# Side-chain swaps in a minibinder for DNA polymerase III subunit chi

The starting design is a 72-residue minibinder that lays two helices against its target, DNA polymerase III subunit chi from Pseudomonadota. Every structure and binding effect described here is computed, not measured.

Target sequence: MAATFYSGFKSKRSALNFLLDNLYSGFQMKKNICVVLKDKAHSESLKEAQRNKYFENSKIEYLYDRNISILEEQPKDNFDEIHIFSDKVSNLDSCQKAEVYVYTTEVDIEINDASRKLYANLKTNNFELNHERI

Starting design: SEELARELRRFIRDQTTVFRFFVRHVARELGRGGSVEEAERQIEEFLEGSRATIAAFGEHLARKEAERRAAQ

Structure prediction before any mutation:
């Protein structure tokens, strides 16, 4: 089980754009993907970022595909990938087989604090942990 | 056509970034003892998705060019 933490984003928008590129890679590989965001406003910001990043005619098909689940709470099901940019995930006990990506930034203290706690939890549970500063 | 050129550069930049994530994934799985057969399956799936994306972008450019000509 492995998790990669991405940090050092200058803004929440730059983190969303990075997440979208990683998410799209998994989508193109036909993976079943979960994206956990902070709240509905954050989820709407992700959709807006997609529209601004990709060409107009596909702005809604990508994130509304049946293979992509957008949540604002702890995931309960198995996924091939779980992308976390949220303060709502405290453990991954029910998601032990997924590739995990965590996005954190100093500009959102709640996400930053929650991400640090998640890192400690996964370390205690013997996840292979990787960290890249962007 | 400057607008179309800017859109193409942005599209290529985005697809290059996506491809880098894909390559990292496949290389990681192979380095962890993953099978060549699974890697080949993933490459095929990625290429299929990429072809669809490129086709959709091509249609987008064609539509924008038609709109530009109609406005002349």
């Amino acid at each position: 089980m492995a998790a990669t933490f991405y940090s050092g984003f200058k803004s929440k928008r730059s983190a969303l754009n990075f997440l979208l590129d990683n998410l799209y890679s998994g989508f193109q590989m036909k993976k079943n993907i979960c994206v956990v965001l902070k709240d509905k406003a954050h989820s709407e910001s992700l959709k807006e970022a997609q529209r601004n990043k990709y060409f107009e005619n596909s702005k809604i098909e990508y994130l509304y595909d049946r293979n992509i689940s957008i949540l604002e709470e702890q995931p309960k099901d198995n996924f091939d990938e779980i992308h976390i940019f949220s303060d709502k995930v405290s453990n991954l006990d029910s998601c032990q087989k997924a590739e995990v990506y965590v996005y954190t930034t100093e500009v959102d203290i709640e996400i930053n604090d929650a991400s640090r706690k998640l890192y400690a939890n996964l370390k205690t549970n013997n996840f292979e942990l990787n960290h890249e500063r962007i | 056509s400057e607008e179309l050129a800017r859109e193409l550069r942005r599209f290529i930049r985005d697809q290059t970034t996506v491809f880098r994530f894909f390559v990292r994934h496949v290389a990681r799985e192979l380095g962890r003892g993953g099978s060549v057969e699974e890697a080949e399956r993933q490459i095929e799936e990625f290429l299929e998705g990429s072809r669809a994306t490129i086709a959709a972008f091509g249609e987008h450019l064609a539509r924008k060019e038609a709109e530009r000509r109609a406005a002349q």

On the binder's first helix, Thr17, Val18, Phe21 and Phe22 cover a helical stretch of the target running from Phe18 to Met29. At either side, binder Asp14 and Arg24 form salt bridges with target Lys53 and Glu132. The second helix meets target Tyr24 and Gln28, and its Ala56, Phe57 and His60 join binder Phe11 around Phe55 in a target loop.

Each variant is built from, and compared with, the working design, meaning the best so far. All swaps are in the binder.

## His25→Arg + His60→Phe

With His25→Arg + His60→Phe, would you expect a stronger or weaker binder? Much stronger, by prediction, and this becomes the working design.

On the first helix, His25 lies against target Met29 and hydrogen-bonds to Lys31 and Glu99. Arginine keeps the Met29 contact, rests on Ser25 and Gly26, hydrogen-bonds to Asn22 and Ser25, and forms a salt bridge with Glu81. Nearby, binder Arg28 gains a hydrogen bond to target Tyr101, and binder Glu29 trades an unfavorable approach to Glu99 for a salt bridge with Lys31.

On the second helix, Phe60 touches target Phe55 as histidine did. The arginine network looks like the larger contribution, although the swaps are not separated.

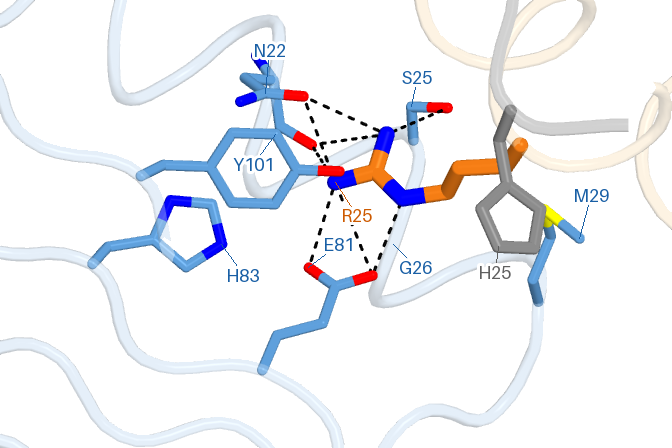
His25→Arg is shown near target Asn22, Ser25, Met29 and Glu81, with the old side chain gray, the new one orange and target residues blue. Only one of the repeated predictions is pictured each time, with dashes for its possible hydrogen bonds; only those that persist from model to model count as bonds in the text.

## Arg24→Gly + Arg28→Pro

What does Arg24→Gly + Arg28→Pro do to predicted affinity? It lowers it sharply, and the swaps are dropped.

Binder Arg24 normally engages target Tyr6 and Glu132, while Arg28 engages Tyr101 and Glu99, each through a hydrogen bond and a salt bridge. The variant has no reliable placement, so its contacts are unknown. Losing both charges probably hurts, and glycine and proline also tend to destabilize helices.

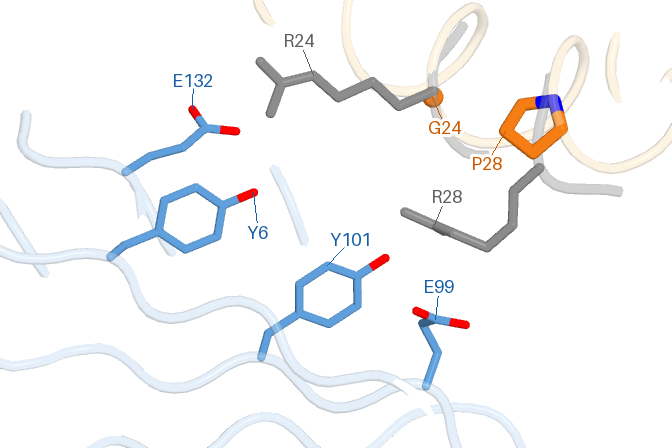
Arg24→Gly + Arg28→Pro is overlaid on the earlier pose beside target Tyr6, Glu99, Tyr101 and Glu132.

## Val18→Ala + Phe21→Arg

Is the Val18→Ala + Phe21→Arg variant predicted to bind less well than the working design? Yes, far less well.

Binder Val18 sits against target Asp21, Tyr24 and Ser25, and binder Phe21 against target Phe18, Asp21 and Asn22. No convincing complex emerges after the swaps. Shrinking one side chain and charging the other plausibly spoils this central patch.

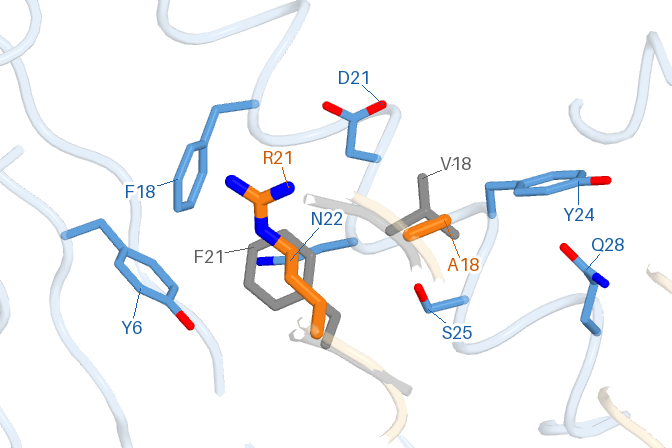
Val18→Ala + Phe21→Arg appears with target Phe18, Asp21, Asn22, Tyr24 and Ser25.

## Phe21→Ala + Arg25→Leu

Is it correct to say that Phe21→Ala + Arg25→Leu outperforms the working design in modelled binding? No, it falls far short.

Alanine removes the ring that covers target Phe18, and leucine cannot reproduce arginine's polar bonds to target Asn22, Ser25 and Glu81. Either loss could explain why the variant's position is uncertain.

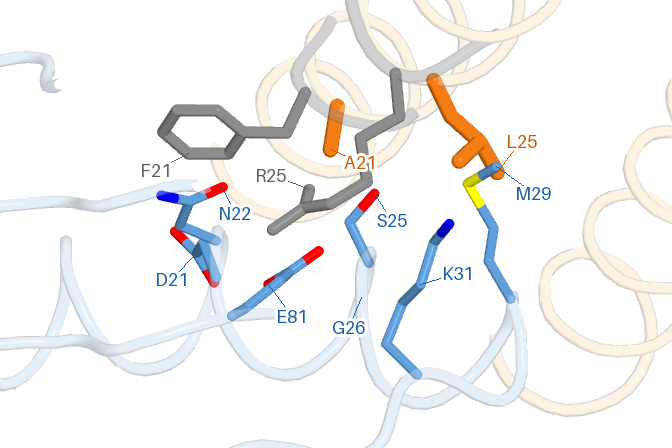
Phe21→Ala + Arg25→Leu is superimposed on the earlier pose near target Asp21, Asn22, Ser25 and Glu81.

## Arg25→Leu + Thr53→Phe

Would Arg25→Leu + Thr53→Phe give a stronger or weaker binder? A much weaker one is predicted.

Binder Phe21 is intact this time, yet there is still no dependable fit. Besides giving up the Arg25 network, the variant replaces a second-helix hydroxyl that hydrogen-bonds to target Tyr24 with a bulky ring, which may crowd the interface.

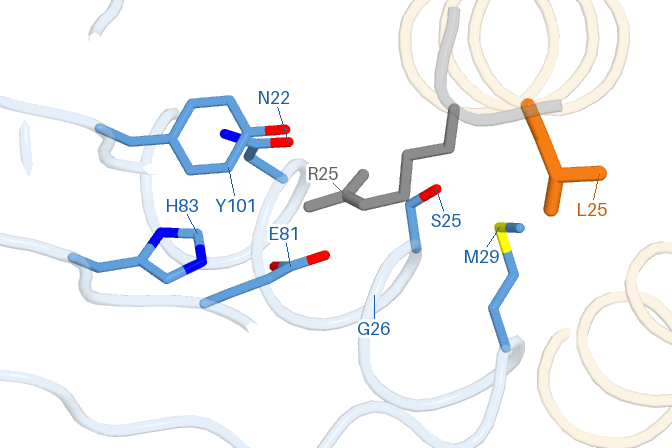
Arg25→Leu is laid onto the earlier pose among target Asn22, Ser25, Met29 and Glu81.

## Phe22→Leu + Arg28→Val

How does Phe22→Leu + Arg28→Val affect computed affinity? It lowers it, so the working design stands.

Leu22 preserves phenylalanine's contact with target Met29 and its backbone hydrogen bond to Ser25. Val28 makes no lasting contact, whereas arginine reaches target Glu99 and Tyr101. That loss is the likelier cause, though leucine may also fill its space less well.

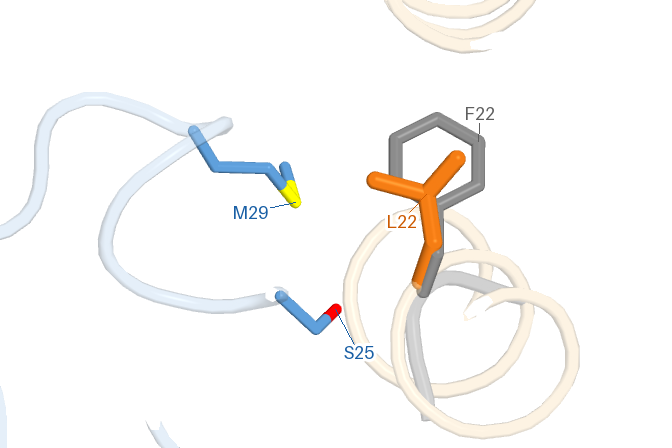
Phe22→Leu is shown with target Ser25 and Met29.

## Thr17→Lys + Arg25→Tyr

Should Thr17→Lys + Arg25→Tyr be expected to bind less well than the working design? Yes, by a wide margin.

Binder Thr17 rests on target Asp21, so lysine might seem a natural partner, but no trustworthy structure supports that pairing. Tyrosine at position 25 can hydrogen-bond, yet it lacks the positive charge that presumably suits target Glu81.

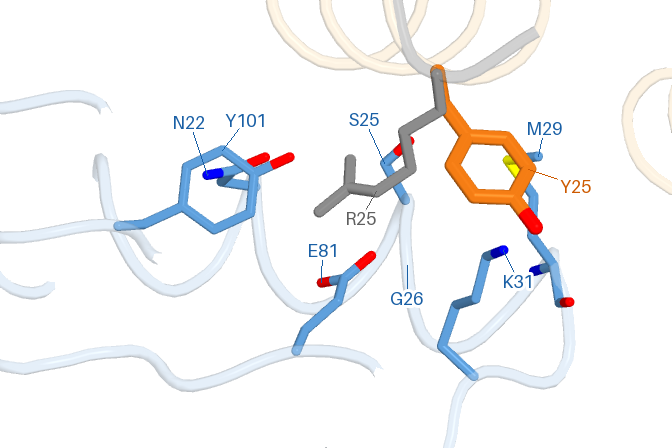
Arg25→Tyr is overlaid on the earlier pose near target Asn22, Ser25, Met29 and Glu81.

## Gly49→Ser + Phe60→Val

Does Gly49→Ser + Phe60→Val outperform the working design in predicted binding? No, the two are on par, and the swaps are not kept.

On the second helix, Gly49 only grazes target Tyr24 and Gln28, while serine hydrogen-bonds to Gln28. Val60 gives up the ring's contact with target Phe55 and merely brushes Glu56. Binder Val26 also takes over from Gln42 against target Met29. Gains and losses may cancel, or each may be small.

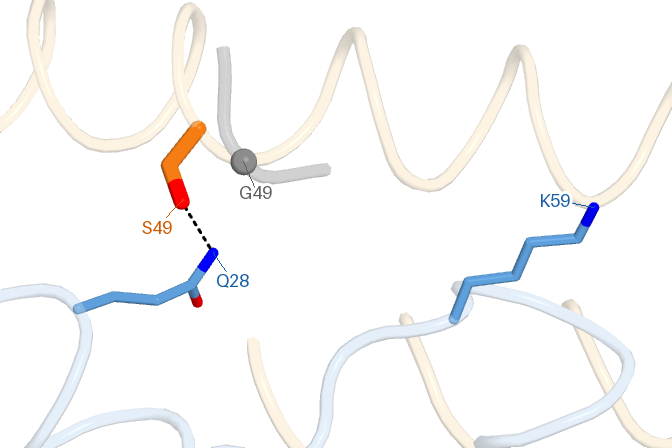
Gly49→Ser appears with target Gln28 and Lys59.

## Val18→Ala + Phe46→Arg

If Val18→Ala + Phe46→Arg were made, would the binder be stronger or weaker? Far weaker, according to the prediction.

Val18 contacts target Asp21, Tyr24 and Ser25 from the first helix, and Phe46 covers target Gln28 from the second. The variant cannot be placed with confidence, perhaps because both helices lose nonpolar surface at once.

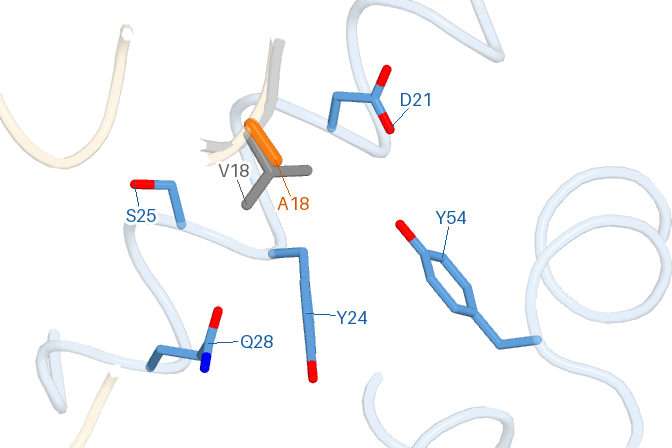
Val18→Ala is superimposed on the earlier pose beside target Asp21, Tyr24 and Ser25.

## Phe21→Arg + Thr53→Asn

What does Phe21→Arg + Thr53→Asn do to modelled affinity? It reduces it greatly.

Binder Val18 is retained here, but the complex remains ill defined. Flexible, charged arginine probably substitutes poorly for a ring against target Phe18, even with target Asp21 close by. Asparagine may also miss threonine's hydrogen bond to target Tyr24.

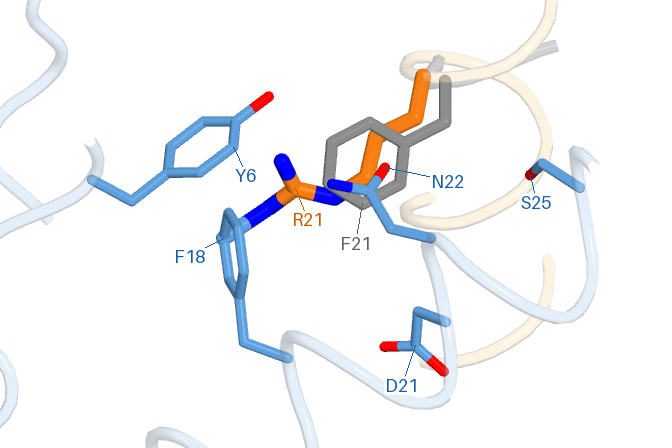
Phe21→Arg is shown among target Tyr6, Phe18, Asp21 and Asn22.

## Val18→Pro + Phe21→Arg

Does Val18→Pro + Phe21→Arg bind less well than the working design? Yes, its predicted binding is much poorer.

Both original side chains press on the target helix around Asp21, and without them no clear arrangement is found. Proline lacks the backbone hydrogen that a helix uses for bonding, so distortion may compound the loss of the ring.

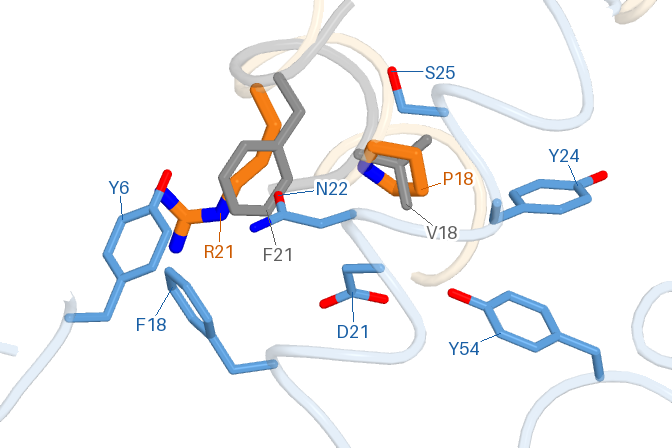
Val18→Pro + Phe21→Arg appears beside target Phe18, Asp21, Tyr24 and Ser25.

## Arg28→Pro + Ala52→Ile

Is it fair to say that Arg28→Pro + Ala52→Ile beats the working design in computed binding? No, it underperforms badly.

Ala52, on the second helix, has no persistent target contact, whereas Arg28 holds target Glu99 and Tyr101. With no reliable structure to inspect, suspicion falls mainly on proline, which removes those bonds and may bend the first helix.

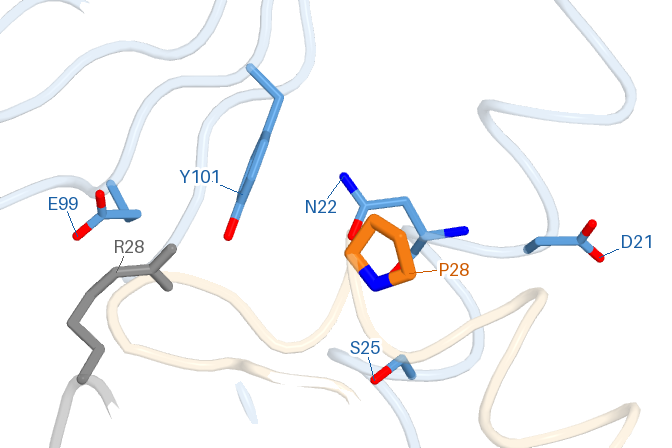
Arg28→Pro is laid onto the earlier pose near target Glu99 and Tyr101.

## Phe21→Pro + Ala66→Arg

Would you call Phe21→Pro + Ala66→Arg a stronger or weaker binder? Much weaker, as modelled.

Ala66 lies late in the second helix without a regular target partner. Proline at position 21 removes the ring from target Phe18, Asp21 and Asn22 and may kink the helix, making it the likelier reason no settled fit appears.

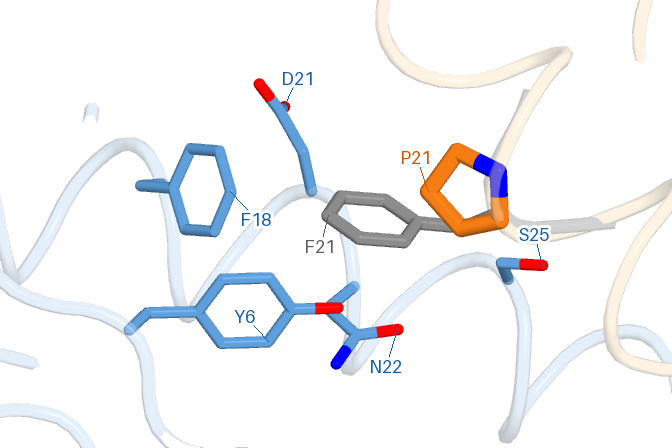
Phe21→Pro is overlaid on the earlier pose beside target Phe18, Asp21 and Asn22.

## Gln15→Glu + Leu47→Arg

What does Gln15→Glu + Leu47→Arg do to predicted affinity? It raises it, and both swaps enter the working design.

On the first helix, Gln15 hardly reaches target Tyr54, whereas glutamate forms a salt bridge with Lys59 in a target loop. Position 47, on the second helix, has no steady target contact before or after. The new charge pair plausibly outweighs two losses elsewhere: binder Gln42's contact with target Met29 and binder Thr53's hydrogen bond to target Tyr24. An indirect contribution from Arg47 remains possible.

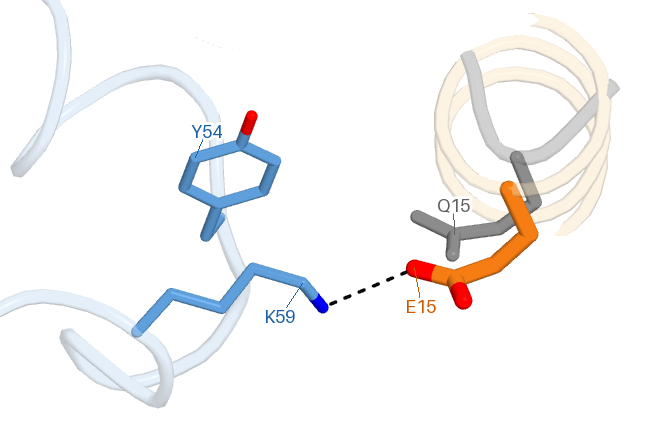
Gln15→Glu is shown with target Tyr54 and Lys59.

## Asp14→Gln + Phe21→Arg

Is Asp14→Gln + Phe21→Arg expected to bind less well than the updated working design? Yes, far less well.

Binder Asp14 touches target Lys53 and Tyr54 but lies near the like-charged target Asp21. Glutamine would relieve that repulsion at the cost of the Lys53 salt bridge. Because the Phe21 ring also goes and the resulting pose is uncertain, that trade cannot be judged separately.

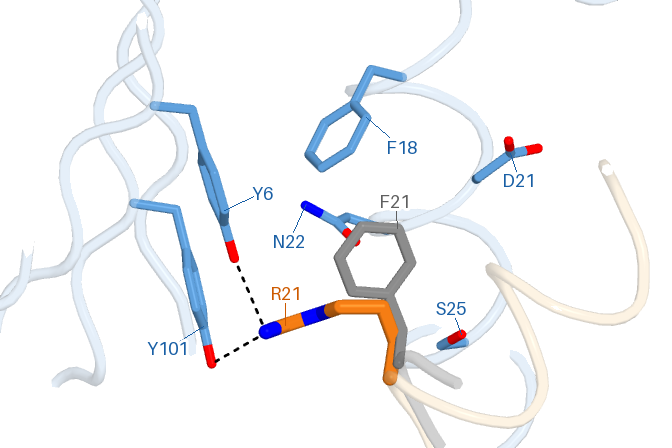
Phe21→Arg appears near target Phe18, Asp21, Asn22 and Tyr101.

## Gly49→Asp + Ala52→Lys

Is it correct that Gly49→Asp + Ala52→Lys outperforms the working design in predicted binding? Yes, and both swaps are carried forward.

Gly49 has no stable target contact at this stage, while aspartate hydrogen-bonds to both target Tyr24 and Gln28. Its carboxylate suits their hydroxyl and amide donors, which probably explains the gain. Lys52, like alanine, finds no consistent target partner, though it might steady the helix by pairing with binder Asp49.

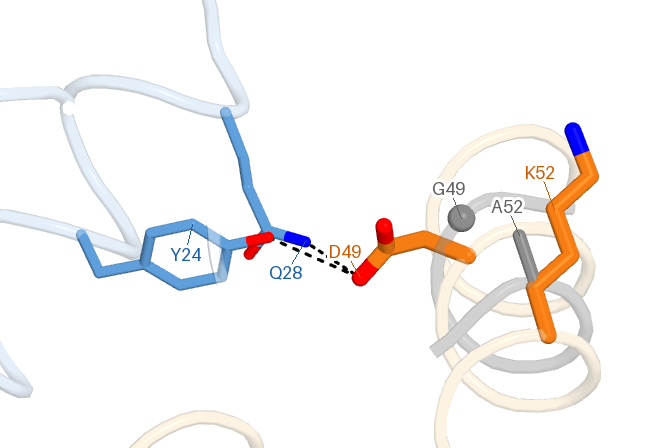
Gly49→Asp + Ala52→Lys is shown with target Tyr24 and Gln28.

## Thr17→Arg + Phe21→Arg

Would Thr17→Arg + Phe21→Arg make the binder stronger or weaker? Far weaker in the prediction, so neither swap is kept.

Both original residues lie against target Asp21, yet offering that acid two arginines yields no credible complex. The patch seems to reward close packing more than added positive charge, and arginines a turn apart may repel each other.

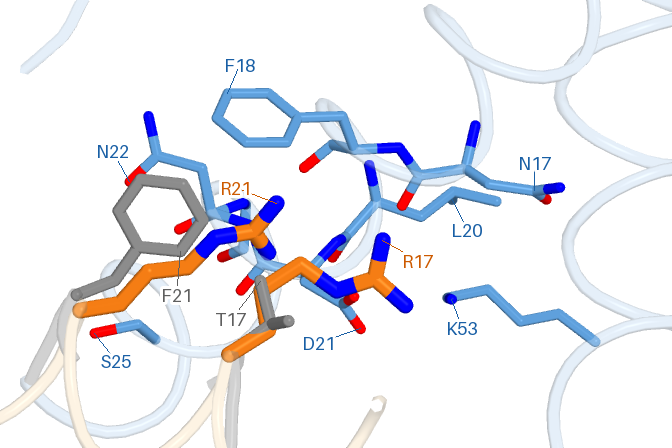
Thr17→Arg + Phe21→Arg is superimposed on the earlier pose among target Asn17, Phe18, Asp21 and Asn22.

## What this target wants from a binder

The best design overall combines His25→Arg + His60→Phe + Gln15→Glu + Leu47→Arg + Gly49→Asp + Ala52→Lys. It has a confidently modelled interface and is predicted to bind far better than the start.

Final design: SEELARELRRFIRDETTVFRFFVRRVARELGRGGSVEEAERQIEEFREDSRKTIAAFGEFLARKEAERRAAQ

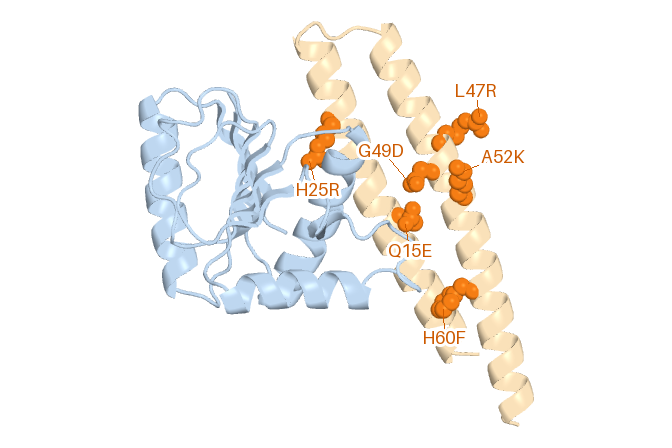
The whole final complex has the target in pale blue, the binder in pale orange and the side chains that differ from the start as orange spheres.

The predictions favor a nonpolar center on the binder's first helix, with Val18, an aromatic Phe21 and Phe22 against the target helix. Beside it they favor long, positive side chains: binder Arg24 for target Glu132, Arg25 for Glu81, Asn22 and Ser25, and Arg28 for Glu99 and Tyr101.

Acidic side chains are favored where they have specific partners, with binder Glu15 meeting target Lys59 and binder Asp49 meeting target Tyr24 and Gln28. Binder Phe46 covers target Gln28, while Phe11, Phe57 and Phe60 gather around target Phe55, although position 60 appears more tolerant.

The predictions disfavor proline in the first helix, smaller or charged residues in its nonpolar center, and uncharged replacements for its interface arginines. Since every variant carries two swaps, these preferences are inferences, best supported at positions 21, 25 and 28, where different pairings point the same way.